Biochemist: The target is bacterial nitrogen regulatory protein P-II: MSNPNLITCIVQRGDADKVVAAAIKAGAEGATIYYGRGTGIRQQLGLAGRFIRPEKEIILIVTRIEETDAVFNAVVKAAKLEEKGRGFAFLHKLDRAVGFL

The starting antibody Fv, numbered sequentially along each chain, is: VH: EVQLVESGGGLVQPGGSLRLSCAASGFTDDDYIINWVRQAPGKGLEWVGEIIIYDGNGTTHYAESVKGRFTISRDDSKNSLYLQMNSLKTEDTAVYYCARDVPFSLRSKVKPSEVGPWGQGTTVTVSS VL: DIVMTQTPLSLSVTPGQPASISCKSSQSLKVKKGVYALNWVLQKPGQSPQRLIYEGSKRLSGVPDRFSGSGSGTDFTLKISRVEAEDVGVYYCMQDFVDTTFGQGTKLEIK

Predicted starting complex, target first:
């Protein structure tokens, strides 16, 4: 009866592999990574006049309800999302899902 | 019944390379984690890196102190793992251990003997 | 990076008396309810390390029940209810949440 969840995590390019490793260790069965470009105020700010890079990696993880908290906590920790400017993550309930491991 | 044996340690000059092996026997699961941990003379334990074997694939993760210089890989026979150490420094001198674990989701589903065994260690000395 | 801080770094105990070692992490080690990425490892003199406790409080096979692990979040404790001579060595706490880091170690000696 429990629907699976979707975790979406957005990090700087180069950071996704460590996040996926942590997710698998916590119980995720896999992840999909794709690339994107962020826009907004972050591109105008940086250390010593350098811009924060717009290149992002977007990580999608479908989880069973019983593994969601463990995987979400691992993703937040590995991506250091509690530090400002490192990225963000969110969780959706899925009404229906097929083909996930 | 389960056993891990490290080998390949020795004396090497700074800037040199060395490959360590971790041979595993008696284990039944195809999904597992191998950690490399080192201990410099008179010092505590320091994690070097891991390989997570899942669904036939290996994902690696390294300590910052060795990233870019050390590589963990798996033998095609799947009975051994390697730690390739390049650009060695004197501070890499240590006894190197491998230890085996499983992902958190599998720990309750495997034999207790497959959770957390360590090998005997192999010594690496980096000296001029 | 998760920093693991052990106290005390050295402990001298009369045989038969209890011992307690504290481990604090710079970040929460909660994986999920009831599961913590916190382990206790013992290295006896001249030997390779061996894991005693995993997931915060679970003993590995063969570890005497006088060893117990407790705690949650960032604060963890290893207790030995009655110290015996074979318990001498260095005790490490070890987190294995997303990577692995060790505490500095606590040397246990018999007084």
């Amino acid at each position: 009866m429990s629907n699976p969840n979707l975790i979406t995590c957005i990090v700087q390019r180069g950071d996704a592999d460590k996040v996926v490793a942590a997710a698998i260790k916590a119980g995720a069965e896999g992840a999909t990574i794709y690339y994107g470009r962020g826009t907004g105020i972050r591109q105008q700010l940086g250390l010593a006049g350098r811009f924060i890079r717009p290149e992002k990696e977007i990580i999608l993880i479908v989880t069973r309800i019983e593994e969601t908290d463990a995987v979400f906590n691992a993703v937040v920790k590995a991506a250091k999302l509690e530090e400002k400017g490192r990225g963000f993550a969110f969780l959706h309930k899925l009404d229906r899902a097929v083909g996930f491991l | 019944e389960v056993q891990l044996v490290e080998s390949g340690g020795g004396l090497v000059q700074p800037g040199g390379s060395l490959r360590l092996s971790c041979a595993a026997s008696g284990f039944t699961d195809d999904d597992y984690i191998i950690n490399w941990v080192r201990q410099a003379p008179g010092k505590g334990l320091e994690w070097v890196g891991e390989i997570i074997i899942y669904d036939g694939n290996g994902t690696t993760h390294y300590a910052e102190s060795v990233k870019g210089r050390f590589t963990i890989s798996r033998d095609d026979s799947k009975n051994s793992l390697y730690l390739q150490m390049n650009s060695l420094k004197t501070e890499d001198t240590a006894v190197y251990y491998c230890a085996r674990d499983v992902p958190f989701s599998l720990r309750s589903k495997v034999k207790p003997s497959e959770v957390g065994p360590w090998g005997q260690g192999t010594t690496v000395t980096v000296s001029s | 990076d998760i920093v693991m801080t052990q106290t005390p770094l050295s402990l001298s105990v009369t045989p038969g008396q209890p011992a307690s070692i504290s481990c604090k992490s710079s970040q929460s080690l909660k994986v999920k309810k009831g599961v913590y990425a916190l382990n206790w490892v013992l290295q006896k003199p001249g030997q390779s390390p061996q894991r005693l406790i995993y997931e915060g409080s679970k003993r590995l096979s063969g570890v005497p029940d006088r060893f117990s692990g407790s705690g949650s979040g960032t604060d963890f404790t290893l207790k030995i209810s009655r110290v015996e001579a074979e318990d001498v060595g260095v005790y490490y706490c070890m987190q294995d949440f997303v990577d692995t880091t060790f505490g500095q170690g606590t040397k246990l000696e018999i007084k």

Structural biologist: All the structures and binding effects we discuss are computed predictions rather than measurements.

Biochemist: Will heavy-chain S105Y + light-chain S28Y + light-chain F97T let the antibody engage the target more strongly?

Structural biologist: No, less strongly, by prediction. Originally, heavy-chain S105 grazes target K25 and G27, light-chain S28 makes a backbone hydrogen bond to target K77, and light-chain F97 rests against target N73, A74 and K77. The variant cannot be placed reliably, so the cause is unclear. The starting design remains our template.

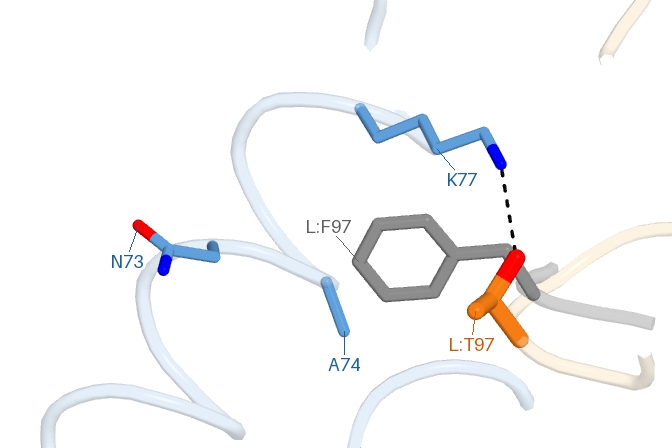
Light-chain F97T is shown near target N73, A74 and K77, with the old side chain gray, the new one orange and target residues blue. Throughout, dashed lines are the polar contacts of just the one model drawn; the description keeps to bonds found in a majority of the models.

Biochemist: How would you characterise the effect of heavy-chain F104D?

Structural biologist: Unfavourable: predicted binding suffers. This CDR-H3 phenylalanine forms a backbone-to-backbone hydrogen bond with target K25. Aspartate gives no dependable pose; burying a charge here may be costly.

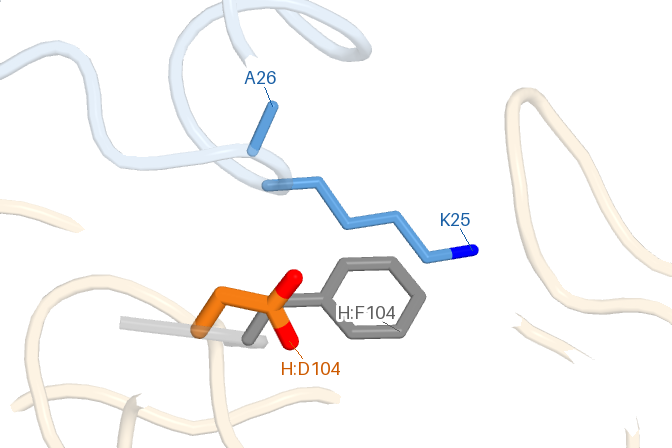
Heavy-chain F104D is overlaid on the template's pose beside target K25 and A26.

Biochemist: Is heavy-chain N57K an improvement or a regression?

Structural biologist: A predicted improvement, and it becomes the template. The CDR-H2 asparagine has no stable target contact, whereas the longer, positive lysine forms a salt bridge with D17 on a target helix. That pairing probably explains the gain, though other contacts also rearrange.

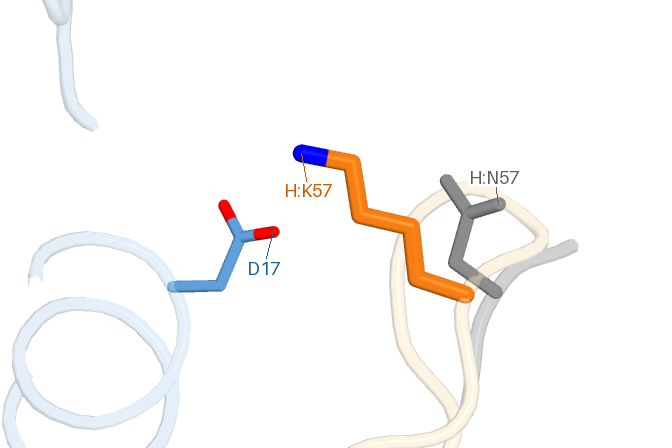
Heavy-chain N57K appears with target D17, the old binder overlaid on the new pose.

Biochemist: Is heavy-chain F104Y likely to gain or lose affinity?

Structural biologist: Likely neither; predicted affinity holds, and the template keeps phenylalanine. Tyrosine preserves the backbone bond and packing with target K25 but loses packing against target A26. Either aromatic ring seems adequate.

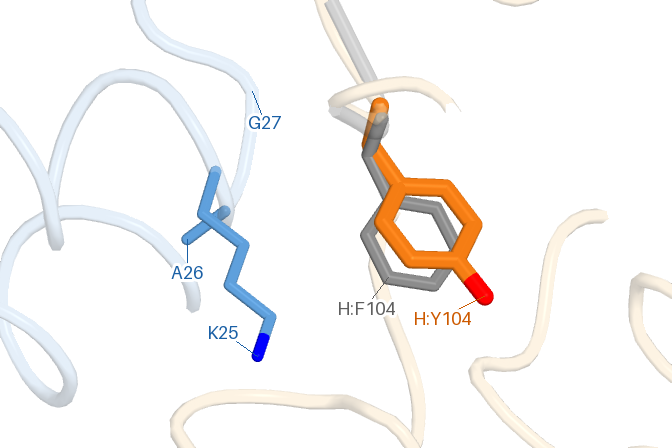
Heavy-chain F104Y is shown with target K25, A26 and G27.

Biochemist: Will light-chain V31W make the antibody bind more strongly?

Structural biologist: No, less strongly in the model. The CDR-L1 valine only brushes the target, while tryptophan packs against target A70 and bonds to its backbone. Hydrogen bonds appear elsewhere too, but heavy-chain K57 loses its bridge to target D17, which may outweigh those gains.

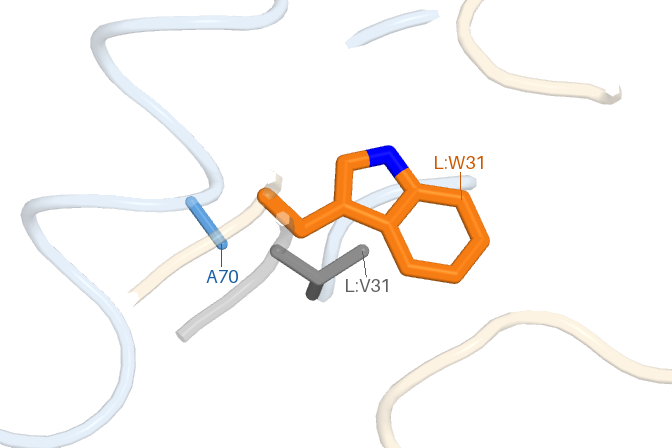
Light-chain V31W appears beside target A70, the old binder overlaid on the new pose.

Biochemist: What is the effect of heavy-chain K57S + heavy-chain K109S + light-chain F97Y?

Structural biologist: Very unfavourable: predicted binding drops sharply, with no reliable pose. In the template, heavy-chain K109 has no consistent contact, and light-chain F97 lies against target A70, N73 and A74. Serine cannot replace heavy-chain K57's salt bridge, a plausible cause that this design does not isolate.

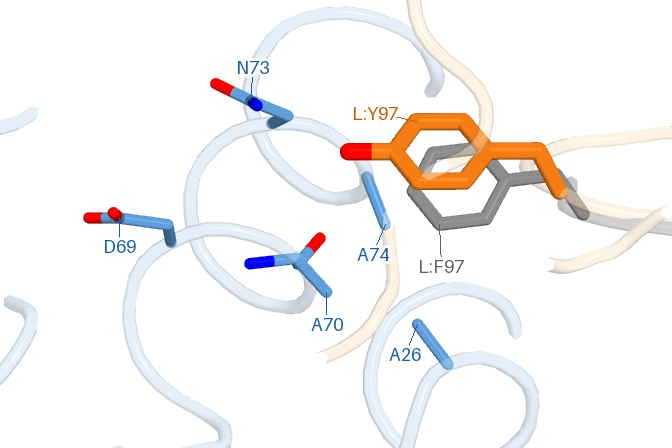
Light-chain F97Y is overlaid on the template's pose near target A70, N73 and A74.

Biochemist: Is heavy-chain S105R a step forward or back?

Structural biologist: A predicted step back. The CDR-H3 serine hydrogen-bonds to the backbone of target I24 and A28. Arginine keeps the packing against target G27 and adds a salt bridge to target E29, but those hydrogen bonds disappear, as does the bridge to target D17. A small polar residue seems to fit better against this backbone.

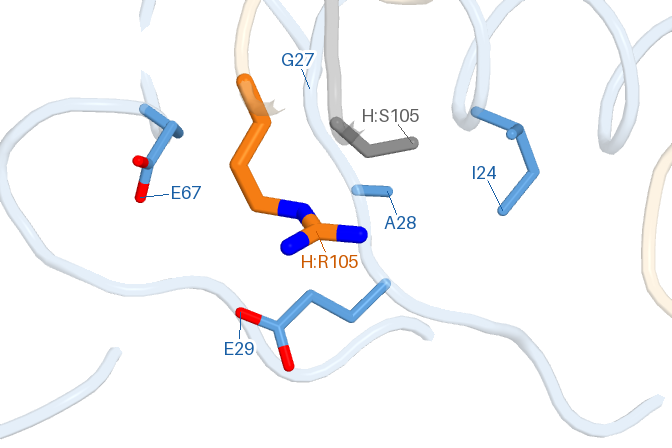
Heavy-chain S105R is shown with target I24, G27, A28 and E29.

Biochemist: Would you expect light-chain V98Y to gain or lose affinity?

Structural biologist: It is expected to gain, and becomes the template. Both CDR-L3 residues make a backbone hydrogen bond to target K25 and pack against target K77; tyrosine gives up valine's contact with target A74. A ring may cover the lysine's hydrocarbon stem better, but the contacts alone don't explain the gain.

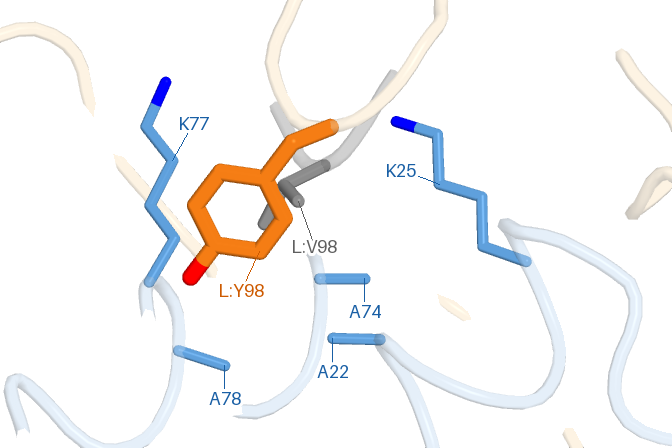
Light-chain V98Y is shown with target K25, A74 and K77.

Biochemist: Will heavy-chain Y54K strengthen engagement?

Structural biologist: No, predicted binding is far weaker. The CDR-H2 tyrosine rests on target I24. Lysine keeps that contact and forms a salt bridge with target E29, but the pose shifts. Heavy-chain D55 approaches that same negative glutamate, while heavy-chain T59 and P103 lose their packing against target K18 and I24, respectively. Repulsion and lost packing probably outweigh the bridge.

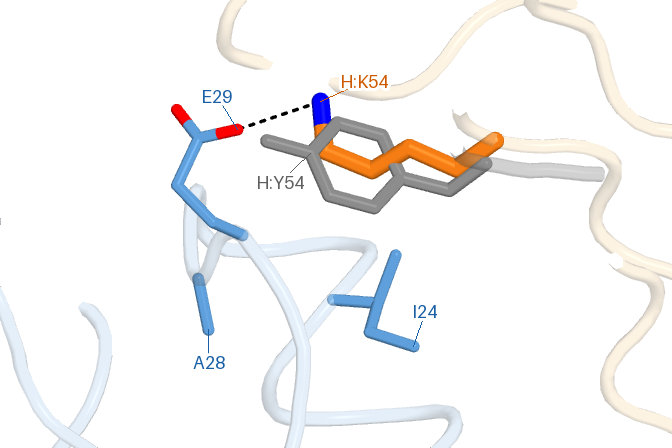
Heavy-chain Y54K appears with target I24, A28 and E29, the old binder overlaid on the new pose.

Biochemist: How would you characterise heavy-chain F104Y + light-chain F97L + light-chain Y98F?

Structural biologist: Favourable: predicted binding improves, and all three enter the template. Heavy-chain Y104 retains the contacts with target K25, and light-chain L97 those with target A26 and A70. Light-chain F98, lacking tyrosine's hydroxyl, packs against target N73 and A74 as well as K77. Heavy-chain S105 also gains a backbone bond with target I24. The fit may be snugger, but no single substitution can take the credit.

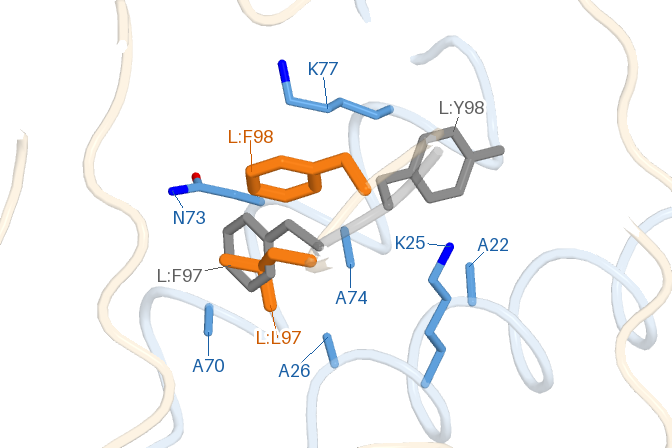
Light-chain F97L + Y98F is shown with target K25, A26, A70, N73, A74 and K77.

Biochemist: Is heavy-chain I52Y + heavy-chain S105G + light-chain F98I an improvement or a regression?

Structural biologist: A predicted regression. Heavy-chain position 52 keeps target A21 but trades K25 for I24. Glycine, with no hydroxyl, retains only serine's backbone-to-backbone bond with target I24. Light-chain I98 keeps target K77 but loses N73, A74 and the bond to K25. Any of these losses could contribute.

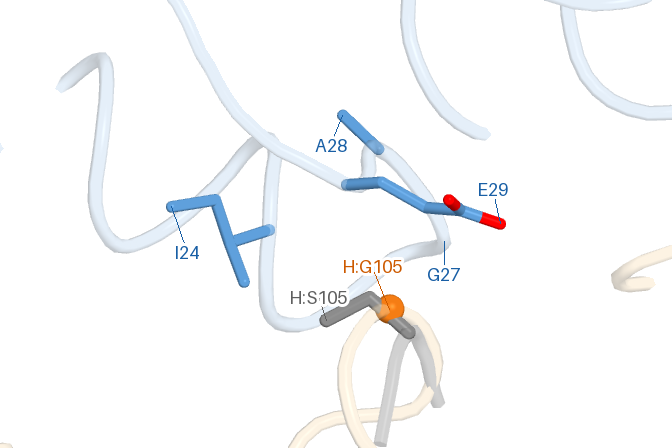
Heavy-chain S105G is shown with target I24, G27, A28 and E29.

Biochemist: Is heavy-chain Y104F + heavy-chain S105I + light-chain F98L likely to gain or lose affinity?

Structural biologist: It is predicted to lose a great deal. Heavy-chain position 104 loses its backbone bond to target K25, nonpolar isoleucine exchanges serine's hydrogen bonds for packing against target E29, and light-chain L98 loses target N73. Since phenylalanine matches tyrosine at heavy-chain 104 in an earlier template, the other two substitutions are likelier causes.

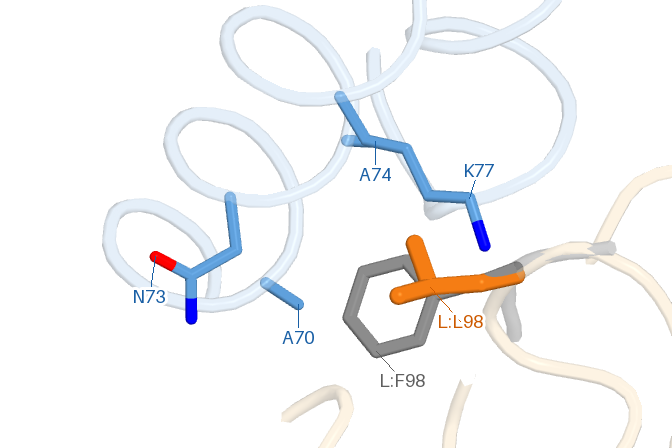
Light-chain F98L is shown with target A70, N73, A74 and K77.

Biochemist: Will heavy-chain Y54V + P103D + S105Y let it engage more strongly?

Structural biologist: No, far less strongly, by prediction. All three template residues pack against target I24, and the variant has no trustworthy pose. Removing a ring, adding a charge and enlarging the serine could each spoil the fit around that hydrophobic side chain.

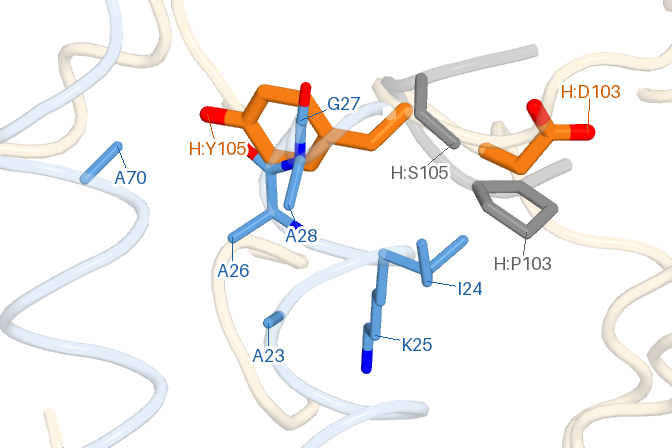
Heavy-chain P103D + S105Y is overlaid on the template's pose near target I24, K25, G27 and A28.

Biochemist: What effect does heavy-chain I52E + heavy-chain S105Y + light-chain K33R have?

Structural biologist: A very unfavourable one: modelled binding suffers badly. In the template, heavy-chain I52 lies against target A21 and K25, while light-chain K33 just skims target E66. Glutamate may suit isoleucine's nonpolar contact poorly, and tyrosine may crowd the target backbone that serine binds. Without a reliable pose, both remain conjecture.

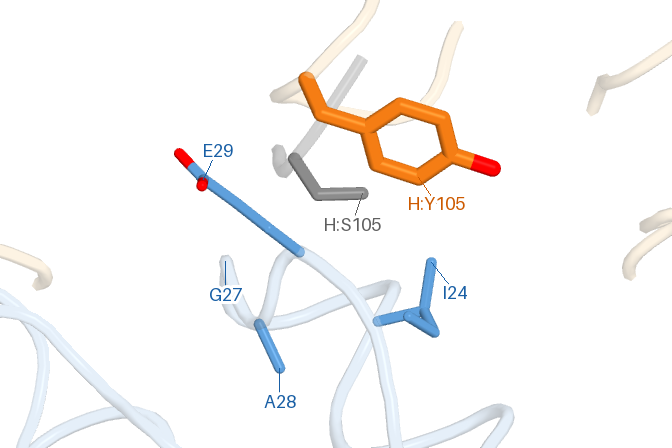
Heavy-chain S105Y is overlaid on the template's pose near target I24, G27, A28 and E29.

Biochemist: Is light-chain K30F an improvement or a regression?

Structural biologist: Neither; predicted binding is on par, so the template stands. The CDR-L1 lysine grazes target A70, whereas phenylalanine leans on target E66. That contact apparently adds little.

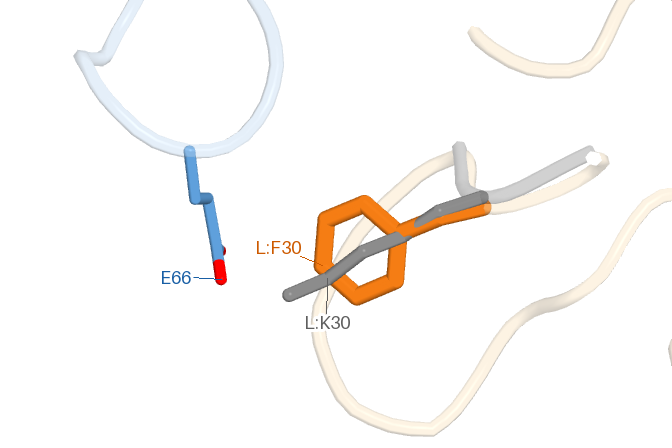
Light-chain K30F is shown beside target E66.

Biochemist: Which design is best overall?

Structural biologist: The one carrying heavy-chain N57K + F104Y and light-chain F97L + V98F. It has a confidently modelled interface and is predicted to bind far better than the start: VH: EVQLVESGGGLVQPGGSLRLSCAASGFTDDDYIINWVRQAPGKGLEWVGEIIIYDGKGTTHYAESVKGRFTISRDDSKNSLYLQMNSLKTEDTAVYYCARDVPYSLRSKVKPSEVGPWGQGTTVTVSS VL: DIVMTQTPLSLSVTPGQPASISCKSSQSLKVKKGVYALNWVLQKPGQSPQRLIYEGSKRLSGVPDRFSGSGSGTDFTLKISRVEAEDVGVYYCMQDLFDTTFGQGTKLEIK

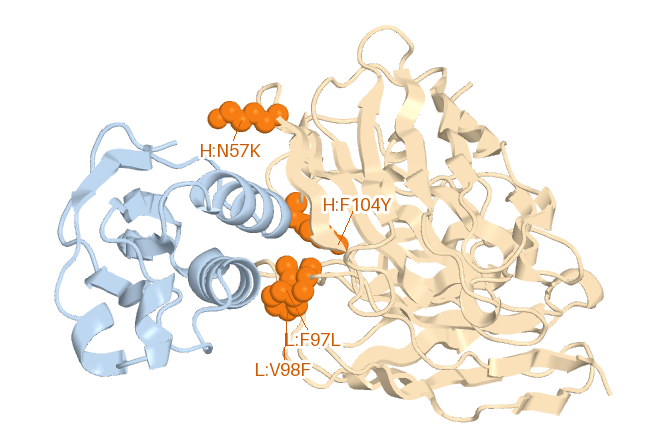
The whole complex shows the target in pale blue and the binder in pale orange, with side chains that differ from the start as orange spheres.

Biochemist: So what does this target want from a binder?

Structural biologist: The predictions favour surrounding target K25, with a salt bridge from heavy-chain E50, hydrophobic packing from heavy-chain I33 and I52, and backbone hydrogen bonds from aromatic residues at heavy-chain 104 and light-chain 98. Around target I24, they favour aromatic Y54, nonpolar P103 and small, hydrogen-bonding S105 on the heavy chain. Target D17 suits a positive residue at heavy-chain 57, while the target helix bearing A70 to K77 suits hydrophobic light-chain L97 and F98. Some of these preferences rest only on modelled contacts or combined substitutions.

The predictions argue against aspartate at heavy-chain 104, lysine at heavy-chain 54, bulky residues at heavy-chain 105 and tryptophan at light-chain 31. A new contact, even a salt bridge to target E29, appears to be a poor trade when it disrupts the contacts with target D17 or I24.